# Fitting a helical minibinder to ThiS

A surface that mixes hydrophobic side chains, charged groups and exposed backbone poses a chemical problem: a binder must cover the greasy parts without stranding polar groups away from water. The thiamine biosynthesis protein ThiS presents such a surface to an 81-residue minibinder.

Target sequence: MTIQLNGREQEVPEGLTLAELVAWLKLPADRVAVERNLDIVPRARWAQTSIEEHDRLEVVHFVGGGRPTESLRR

Starting binder: SFHYNEPSVLQIMRTGMRWMRRMKGNDKKYRILKAVLEDMLAKLPDSPEDAELKRMLRDLIAFIDAILANGADKYFPDDDQ

Folding the sequences together gives this model.
């Protein structure tokens, strides 16, 4: 099924919860915040929040300073 | 696969500011975001690697507190939106 992830269309498996999507994206859940359809979804609600076709998701991975050089590509 | 950059601290701050601007007038959304950031801050380990991230999270939380105390219009005036 297709969602919008960070402003881009993304094909994802059907039947995922937000918790499963974050894992499928291989993101560290303890450093991730999610906004679904303009609502911030707390981590405690991820397992009960089903992803639907054409959901608009913004996923922010909070990273600390001192990571290798990749931040300069913007 | 190509080596792609992860988001920088500045990019994270810009996304967070965009979220907070859109939440103008909705105190429930600000409190939800604050709770998410507080939970994240509380669960990060005490290591030098996370010190900058923890400072960023504390700054965001403090800014949300200022919004709730003073009103979002003070920080996000409604110009052309």
């Amino acid at each position: 099924m297709t969602i919008q992830l960070n402003g881009r269309e993304q094909e994802v498996p059907e039947g995922l919860t937000l918790a499963e999507l974050v894992a499928w994206l291989k993101l560290p859940a303890d450093r991730v915040a999610v906004e679904r359809n303009l609502d911030i979804v707390p981590r405690a609600r991820w397992a009960q929040t089903s992803i639907e076709e054409h959901d608009r998701l913004e996923v922010v991975h909070f990273v600390g300073g001192g990571r290798p050089t990749e931040s300069l590509r913007r | 696969s190509f080596h792609y950059n992860e988001p920088s601290v500045l990019q994270i701050m810009r996304t967070g500011m965009r979220w907070m601007r859109r939440m103008k007038g909705n105190d429930k959304k600000y409190r939800i975001l604050k709770a998410v950031l507080e939970d994240m801050l509380a669960k990060l380990p005490d290591s030098p690697e996370d010190a900058e991230l923890k400072r960023m999270l504390r700054d965001l939380i403090a800014f949300i507190d200022a919004i709730l105390a003073n009103g979002a219009d003070k920080y996000f005036p409604d110009d052309d939106q």

Every structure and change in binding described here is computed, not measured. Each candidate is compared with the parent, the best design so far. Swaps are always in the binder, and target residues are marked as such.

## Asparagine in place of Glu6

Problem: What happens to affinity when asparagine enters this loop position?

Solution: Predicted affinity rises. Glu6 has no steady partner, whereas asparagine hydrogen-bonds to the backbone of target Gly64. The pose shifts, and Thr15 and Glu52 lose their contacts with target Val60 and Gly65 respectively, so the new bond may be only part of the explanation. This candidate becomes the parent.

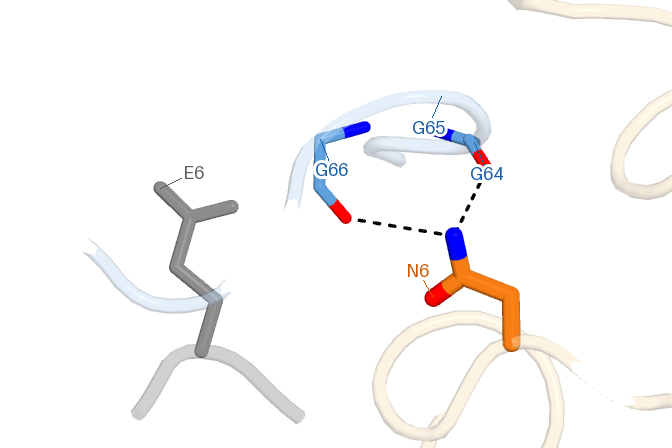
Asparagine (orange) in place of Glu6 (gray, overlaid on the new pose), with target Gly64, Gly65 and Gly66 in blue. These views use one predicted model apiece and draw its polar contacts as dashes; the discussion ignores those that don't recur across predictions.

## Glycine in place of Met23

Problem: Estimate whether this helix 1 swap improves, impairs or maintains binding.

Solution: It is predicted to impair binding. Met23 rests against target Ile40, and glycine has no side chain to do so. Its flexibility may also loosen the helix. The parent stays.

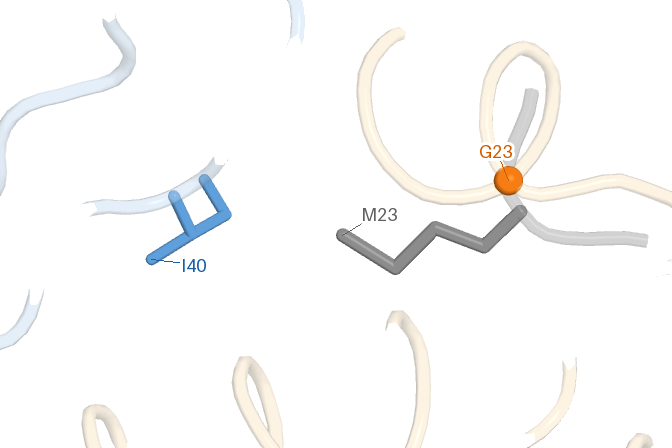
Glycine in place of Met23, with target Ile40.

## Threonine in place of Trp19

Problem: What does threonine at this helix 1 position do to binding?

Solution: It greatly weakens predicted binding. Trp19 lies across target Ala33, Glu35, Ile40, Glu58 and Val60, hydrogen-bonding to the glutamates. With threonine, probably too small to span this patch, the binder cannot be placed reliably. Trp19 stays.

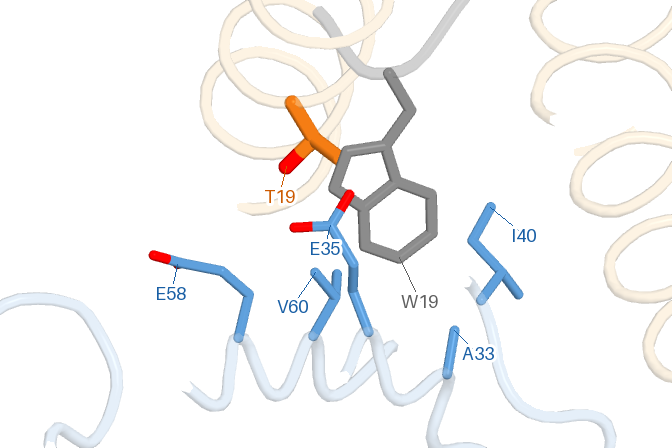
Threonine in place of Trp19, with target Ala33, Glu35, Ile40, Glu58 and Val60.

## Arginine in place of Asp50

Problem: What happens to affinity when this helix 3 charge is reversed?

Solution: Computed affinity falls sharply. Asp50 forms a salt bridge with target Arg31, which another arginine would presumably repel. No dependable pose emerges, and the swap is dropped.

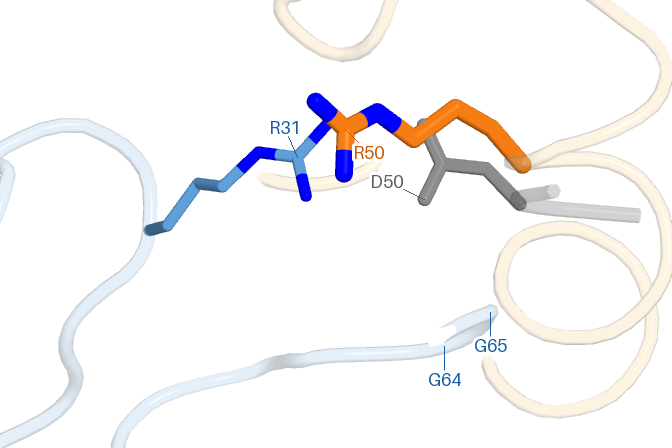
Arginine in place of Asp50, overlaid on the parent's pose, with target Arg31, Gly64 and Gly65.

## Alanine in place of Asn6

Problem: Estimate whether alanine in this loop improves, impairs or maintains binding.

Solution: It is expected to impair binding severely. The hydrogen bond to the backbone of target Gly64 gives way to packing against target Val63, while Thr15 regains target Val60. These nonpolar contacts apparently cannot replace the amide's bond. Asn6 stays.

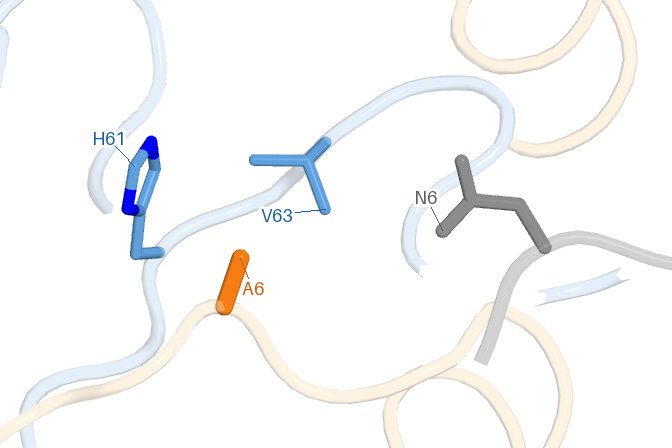
Alanine in place of Asn6, with the parent overlaid on the new pose beside target His61 and Val63.

## Valine in place of Ile32, arginine in place of Leu44, glutamate in place of Leu53

Problem: What do these swaps, in helix 2, the following loop and helix 3, do to binding?

Solution: They greatly weaken modelled binding. Val32 keeps target Ile40 but loses target Pro42. Where Leu44 packs against target Arg31, arginine brings a like charge, though it pairs with target Asp30. Glu53 trades target Phe62, Val63 and Gly64 for a salt bridge with target Arg31. The pose shifts, breaking the Asn6 hydrogen bond. No single swap can be blamed, and none is kept.

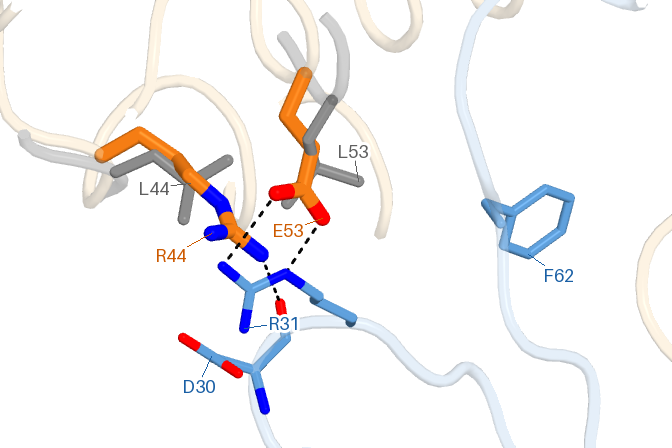
Glutamate in place of Leu53 and arginine in place of Leu44, with the parent overlaid on the new pose beside target Asp30, Arg31 and Phe62.

## Tyrosine in place of Lys29, aspartate in place of Met40, tyrosine in place of Glu49

Problem: What happens to affinity when helices 2 and 3 take these swaps?

Solution: Predicted affinity falls steeply, with no trustworthy pose. In the parent, Lys29 pairs with target Asp39, Met40 packs against target Arg31, Val32 and Phe62, and Glu49 grazes target Gly64 and Gly65. Burying a charge at position 40 is a plausible cost, but the swaps are not separated. The parent stays.

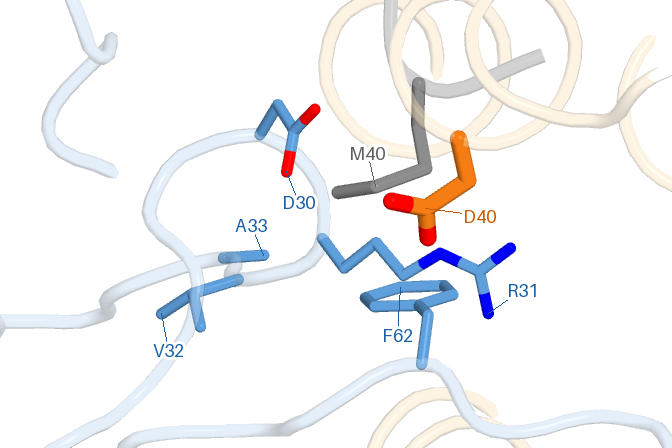
Aspartate in place of Met40, overlaid on the parent's pose, with target Arg31, Val32 and Phe62.

## Isoleucine in place of Gly16

Problem: Estimate whether adding this side chain to helix 1 improves, impairs or maintains binding.

Solution: It is predicted to improve binding. Gly16 makes no lasting contact, while isoleucine reaches target Phe62. Covering that aromatic ring seems to outweigh the lost contact between Leu33 and target Ile40. This candidate becomes the parent.

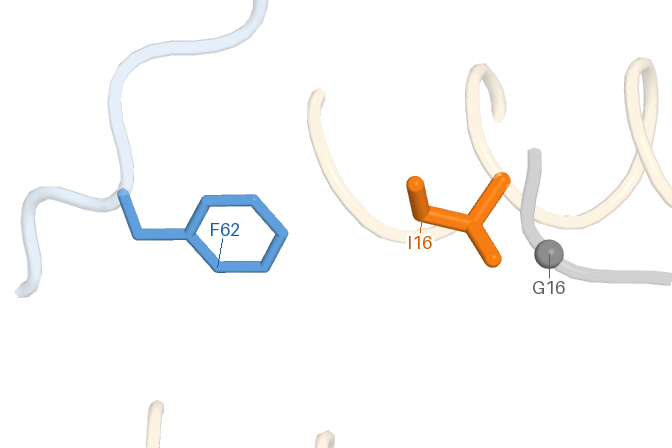
Isoleucine in place of Gly16, with target Phe62.

## Alanine in place of Ser8

Problem: What does this helix 1 swap do to binding?

Solution: Nothing notable; predicted binding holds steady. Either residue only brushes target Val63, so the hydroxyl appears to contribute little. Ser8 stays.

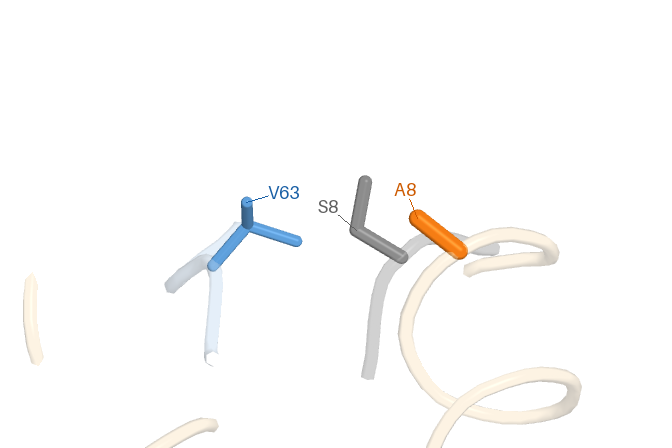
Alanine in place of Ser8, with the parent overlaid on the new pose beside target Val63.

## Proline in place of Asp50

Problem: What happens to affinity when proline enters helix 3 here?

Solution: Computed affinity falls. Proline gives up the salt bridge with target Arg31 and merely skims target Gly64 and Gly65. The penalty is milder than arginine's, perhaps because proline adds no repulsion. Asp50 stays.

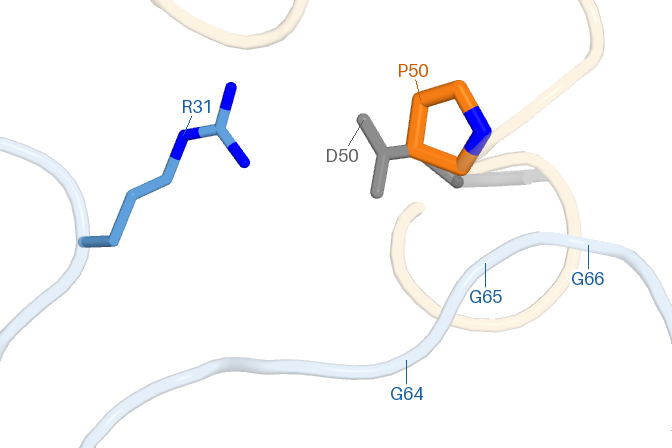
Proline in place of Asp50, with target Arg31, Gly64, Gly65 and Gly66.

## Glutamate in place of Asp50

Problem: Estimate whether glutamate here improves, impairs or maintains binding.

Solution: It is expected to maintain binding. The longer acid still pairs with target Arg31, suggesting that charge matters more than length. A new salt bridge between binder Asp39 and target Arg43 brings no evident gain. The parent stays.

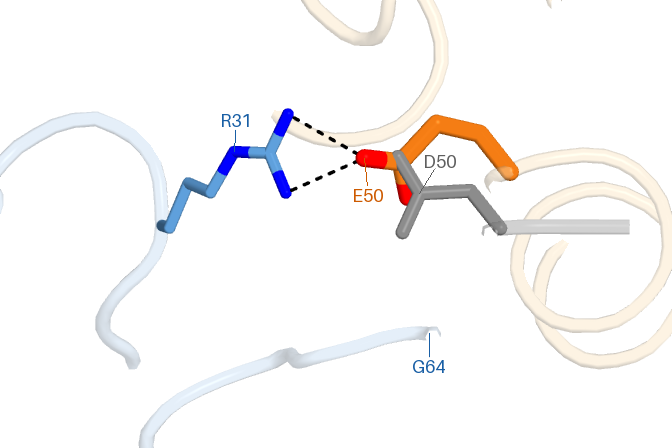
Glutamate in place of Asp50, with target Arg31 and Gly64.

## Valine in place of Pro7, lysine in place of Ile12, isoleucine in place of Met40

Problem: What do these swaps in helices 1 and 2 do to binding?

Solution: Modelled binding holds steady. Position 7 remains without a steady partner. Lys12 keeps target Val60 and Phe62, adding packing and a backbone hydrogen bond at target His61. Binder position 40 exchanges target Val32 for target Ala33, while Leu37 loses target Phe62. Gains and losses may cancel, and the parent stays.

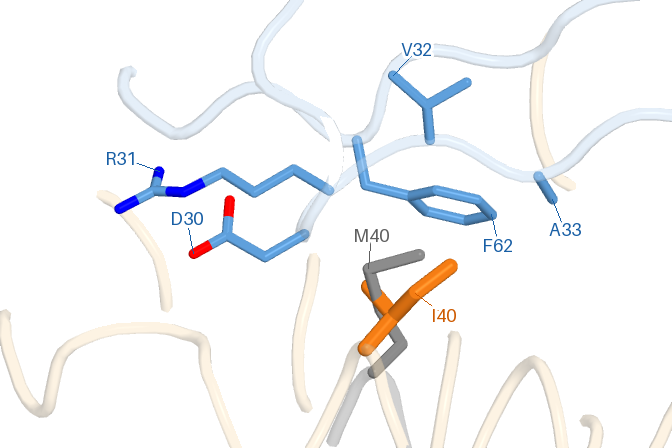
Isoleucine in place of Met40, with target Arg31, Val32, Ala33 and Phe62.

## Tyrosine in place of Leu57

Problem: What happens to affinity when tyrosine takes this helix 3 position?

Solution: Predicted affinity falls sharply. Leu57 packs against target Phe62, but tyrosine scarcely touches it, and Ile16 and Leu37 lose it too. The bulkier side chain probably disrupts the hydrophobic cluster around that ring. Leu57 stays.

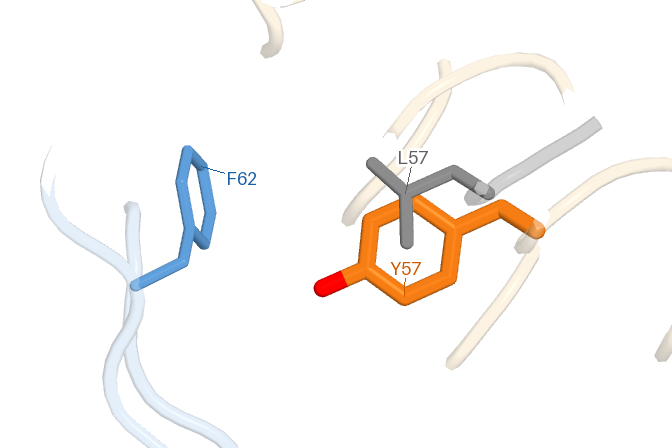
Tyrosine in place of Leu57, with target Phe62.

## Tyrosine in place of Ser8, tyrosine in place of Pro45, tryptophan in place of Met56

Problem: Estimate whether these aromatics, in helix 1, a loop and helix 3, improve, impair or maintain binding.

Solution: They are predicted to impair binding. Position 8 still only grazes target Val63, position 45 loses its faint touch on target Arg31, and Trp56 meets target Phe62 as methionine does. Leu53 loses target Gly64. These small changes do not clearly explain the result. The parent stays.

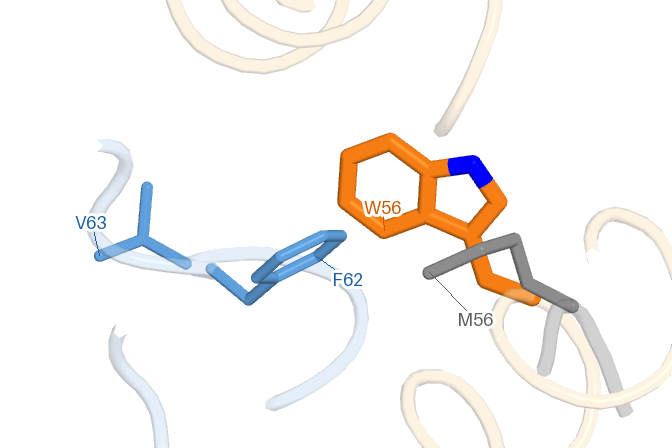
Tryptophan in place of Met56, with target Phe62 and Val63.

## Valine in place of Trp19

Problem: What does valine at this helix 1 position do to binding?

Solution: It weakens computed binding. Valine keeps target Glu35 but loses target Ala33, Ile40 and Val60, along with the hydrogen bond to target Glu58. Despite new contacts from Ser8, Lys29 and Leu33, a small side chain again seems a poor substitute for the broad indole. Trp19 stays.

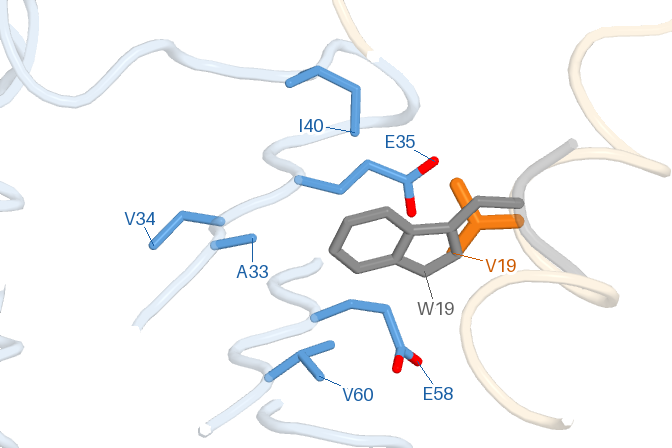
Valine in place of Trp19, with target Ala33, Glu35, Ile40, Glu58 and Val60.

## Isoleucine in place of Met40, tyrosine in place of Lys43, aspartate in place of Glu49

Problem: What happens to affinity when these swaps enter helices 2 and 3?

Solution: Predicted affinity rises. Lys43 sits near the like charge of target Arg43, whereas tyrosine packs against target Asp30 and Arg31. Position 49 goes from a glancing touch to a hydrogen bond between its backbone and that of target Gly65. Binder Ile40 keeps only target Phe62. Relief of repulsion may help, but no swap is tested alone. This candidate becomes the parent.

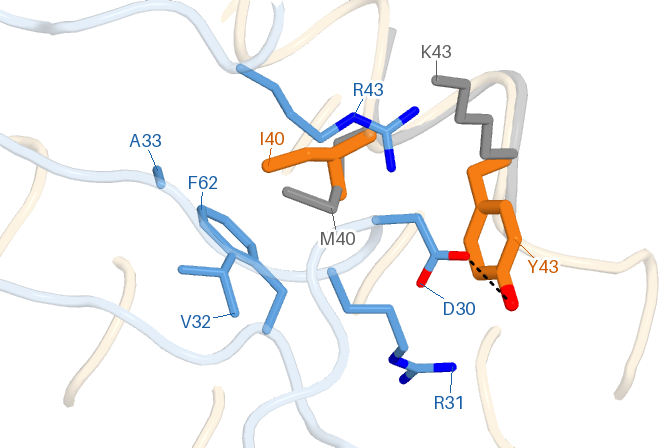
Isoleucine in place of Met40 and tyrosine in place of Lys43, with target Asp30, Arg31, Arg43 and Phe62.

## Lysine in place of Asp49

Problem: Estimate whether reversing this helix 3 charge improves, impairs or maintains binding.

Solution: It is expected to maintain binding. Lysine loses the backbone hydrogen bond and only brushes target Gly64 and Gly65, so neither that bond nor the negative charge appears essential. Asp49 stays.

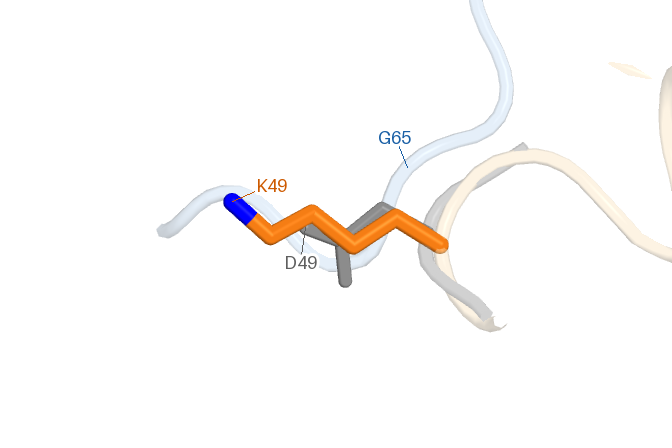
Lysine in place of Asp49, with target Gly65.

## Asparagine in place of Tyr43

Problem: What does this helix 2 swap do to binding?

Solution: Nothing notable; modelled binding holds steady. Asparagine keeps target Asp30 but loses target Arg31, while binder Asp39 pairs with target Arg43. The ring seems dispensable, perhaps because either neutral residue avoids lysine's repulsion. Tyr43 stays.

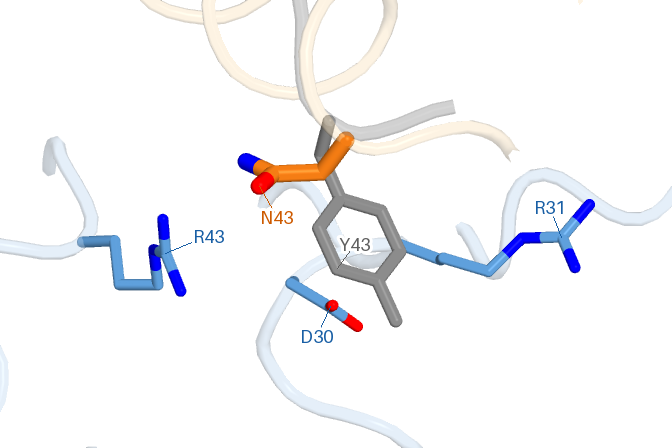
Asparagine in place of Tyr43, with target Asp30, Arg31 and Arg43.

## Phenylalanine in place of Lys29, tryptophan in place of Leu44, alanine in place of Leu53

Problem: What happens to affinity when helix 2, the following loop and helix 3 take these swaps?

Solution: Computed affinity falls. Phe29 trades a salt bridge with target Asp39 for packing against target Ile40. Trp44 keeps target Arg31 and adds target Phe62, Val63 and Gly64, but Ala53 no longer reaches that phenylalanine, and Asp50 loses its salt bridge. The combined losses apparently outweigh the new packing. The parent stays.

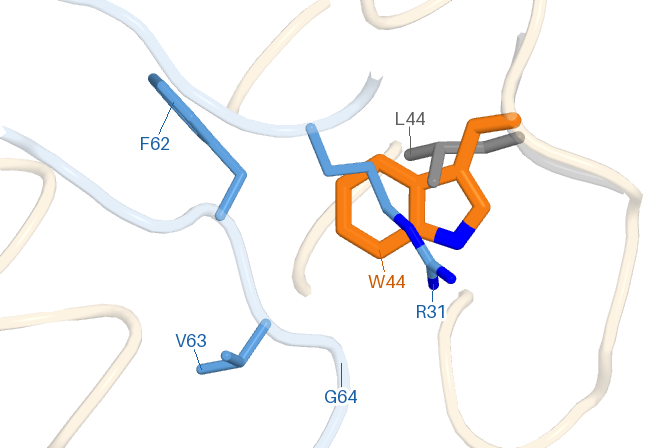
Tryptophan in place of Leu44, with target Arg31, Phe62, Val63 and Gly64.

## What ThiS asks of a binder

The best design overall: SFHYNNPSVLQIMRTIMRWMRRMKGNDKKYRILKAVLEDILAYLPDSPDDAELKRMLRDLIAFIDAILANGADKYFPDDDQ

It carries Asn6, Ile16, Ile40, Tyr43 and Asp49, and is predicted to bind far better than the start, with a confidently modelled interface.

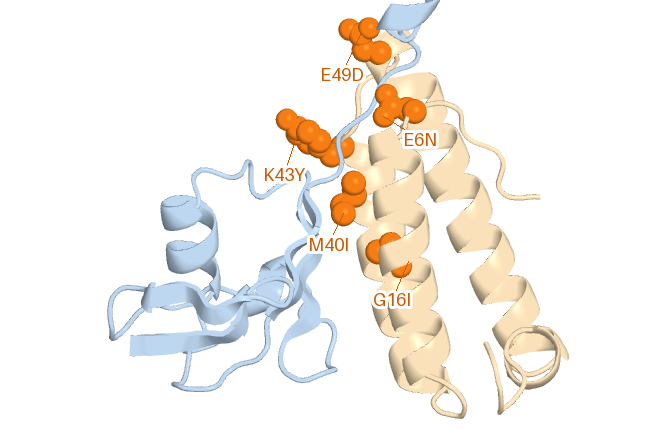
The final complex, with ThiS pale blue, the binder pale orange and side chains that differ from the start as orange spheres.

The predictions favor a hydrophobic enclosure for target Phe62, built from binder Ile12, Ile16, Leu37, Ile40, Leu53, Met56 and Leu57. They also favor tryptophan at 19 across the target's strands, with Met23 covering target Ile40. The preferred polar partners are an acid at 50 for target Arg31 and asparagine at 6 for the backbone of the target's glycine-rich loop. Binder Arg18, Arg22 and Lys29 pair with target acids, though none is varied alone.

Binder positions 8 and 49 tolerate the single swaps tried, and 43 accepts either tyrosine or asparagine. The predictions argue against alanine at 6, small residues at 19, glycine at 16 or 23, loss of the acid at 50, and tyrosine at 57.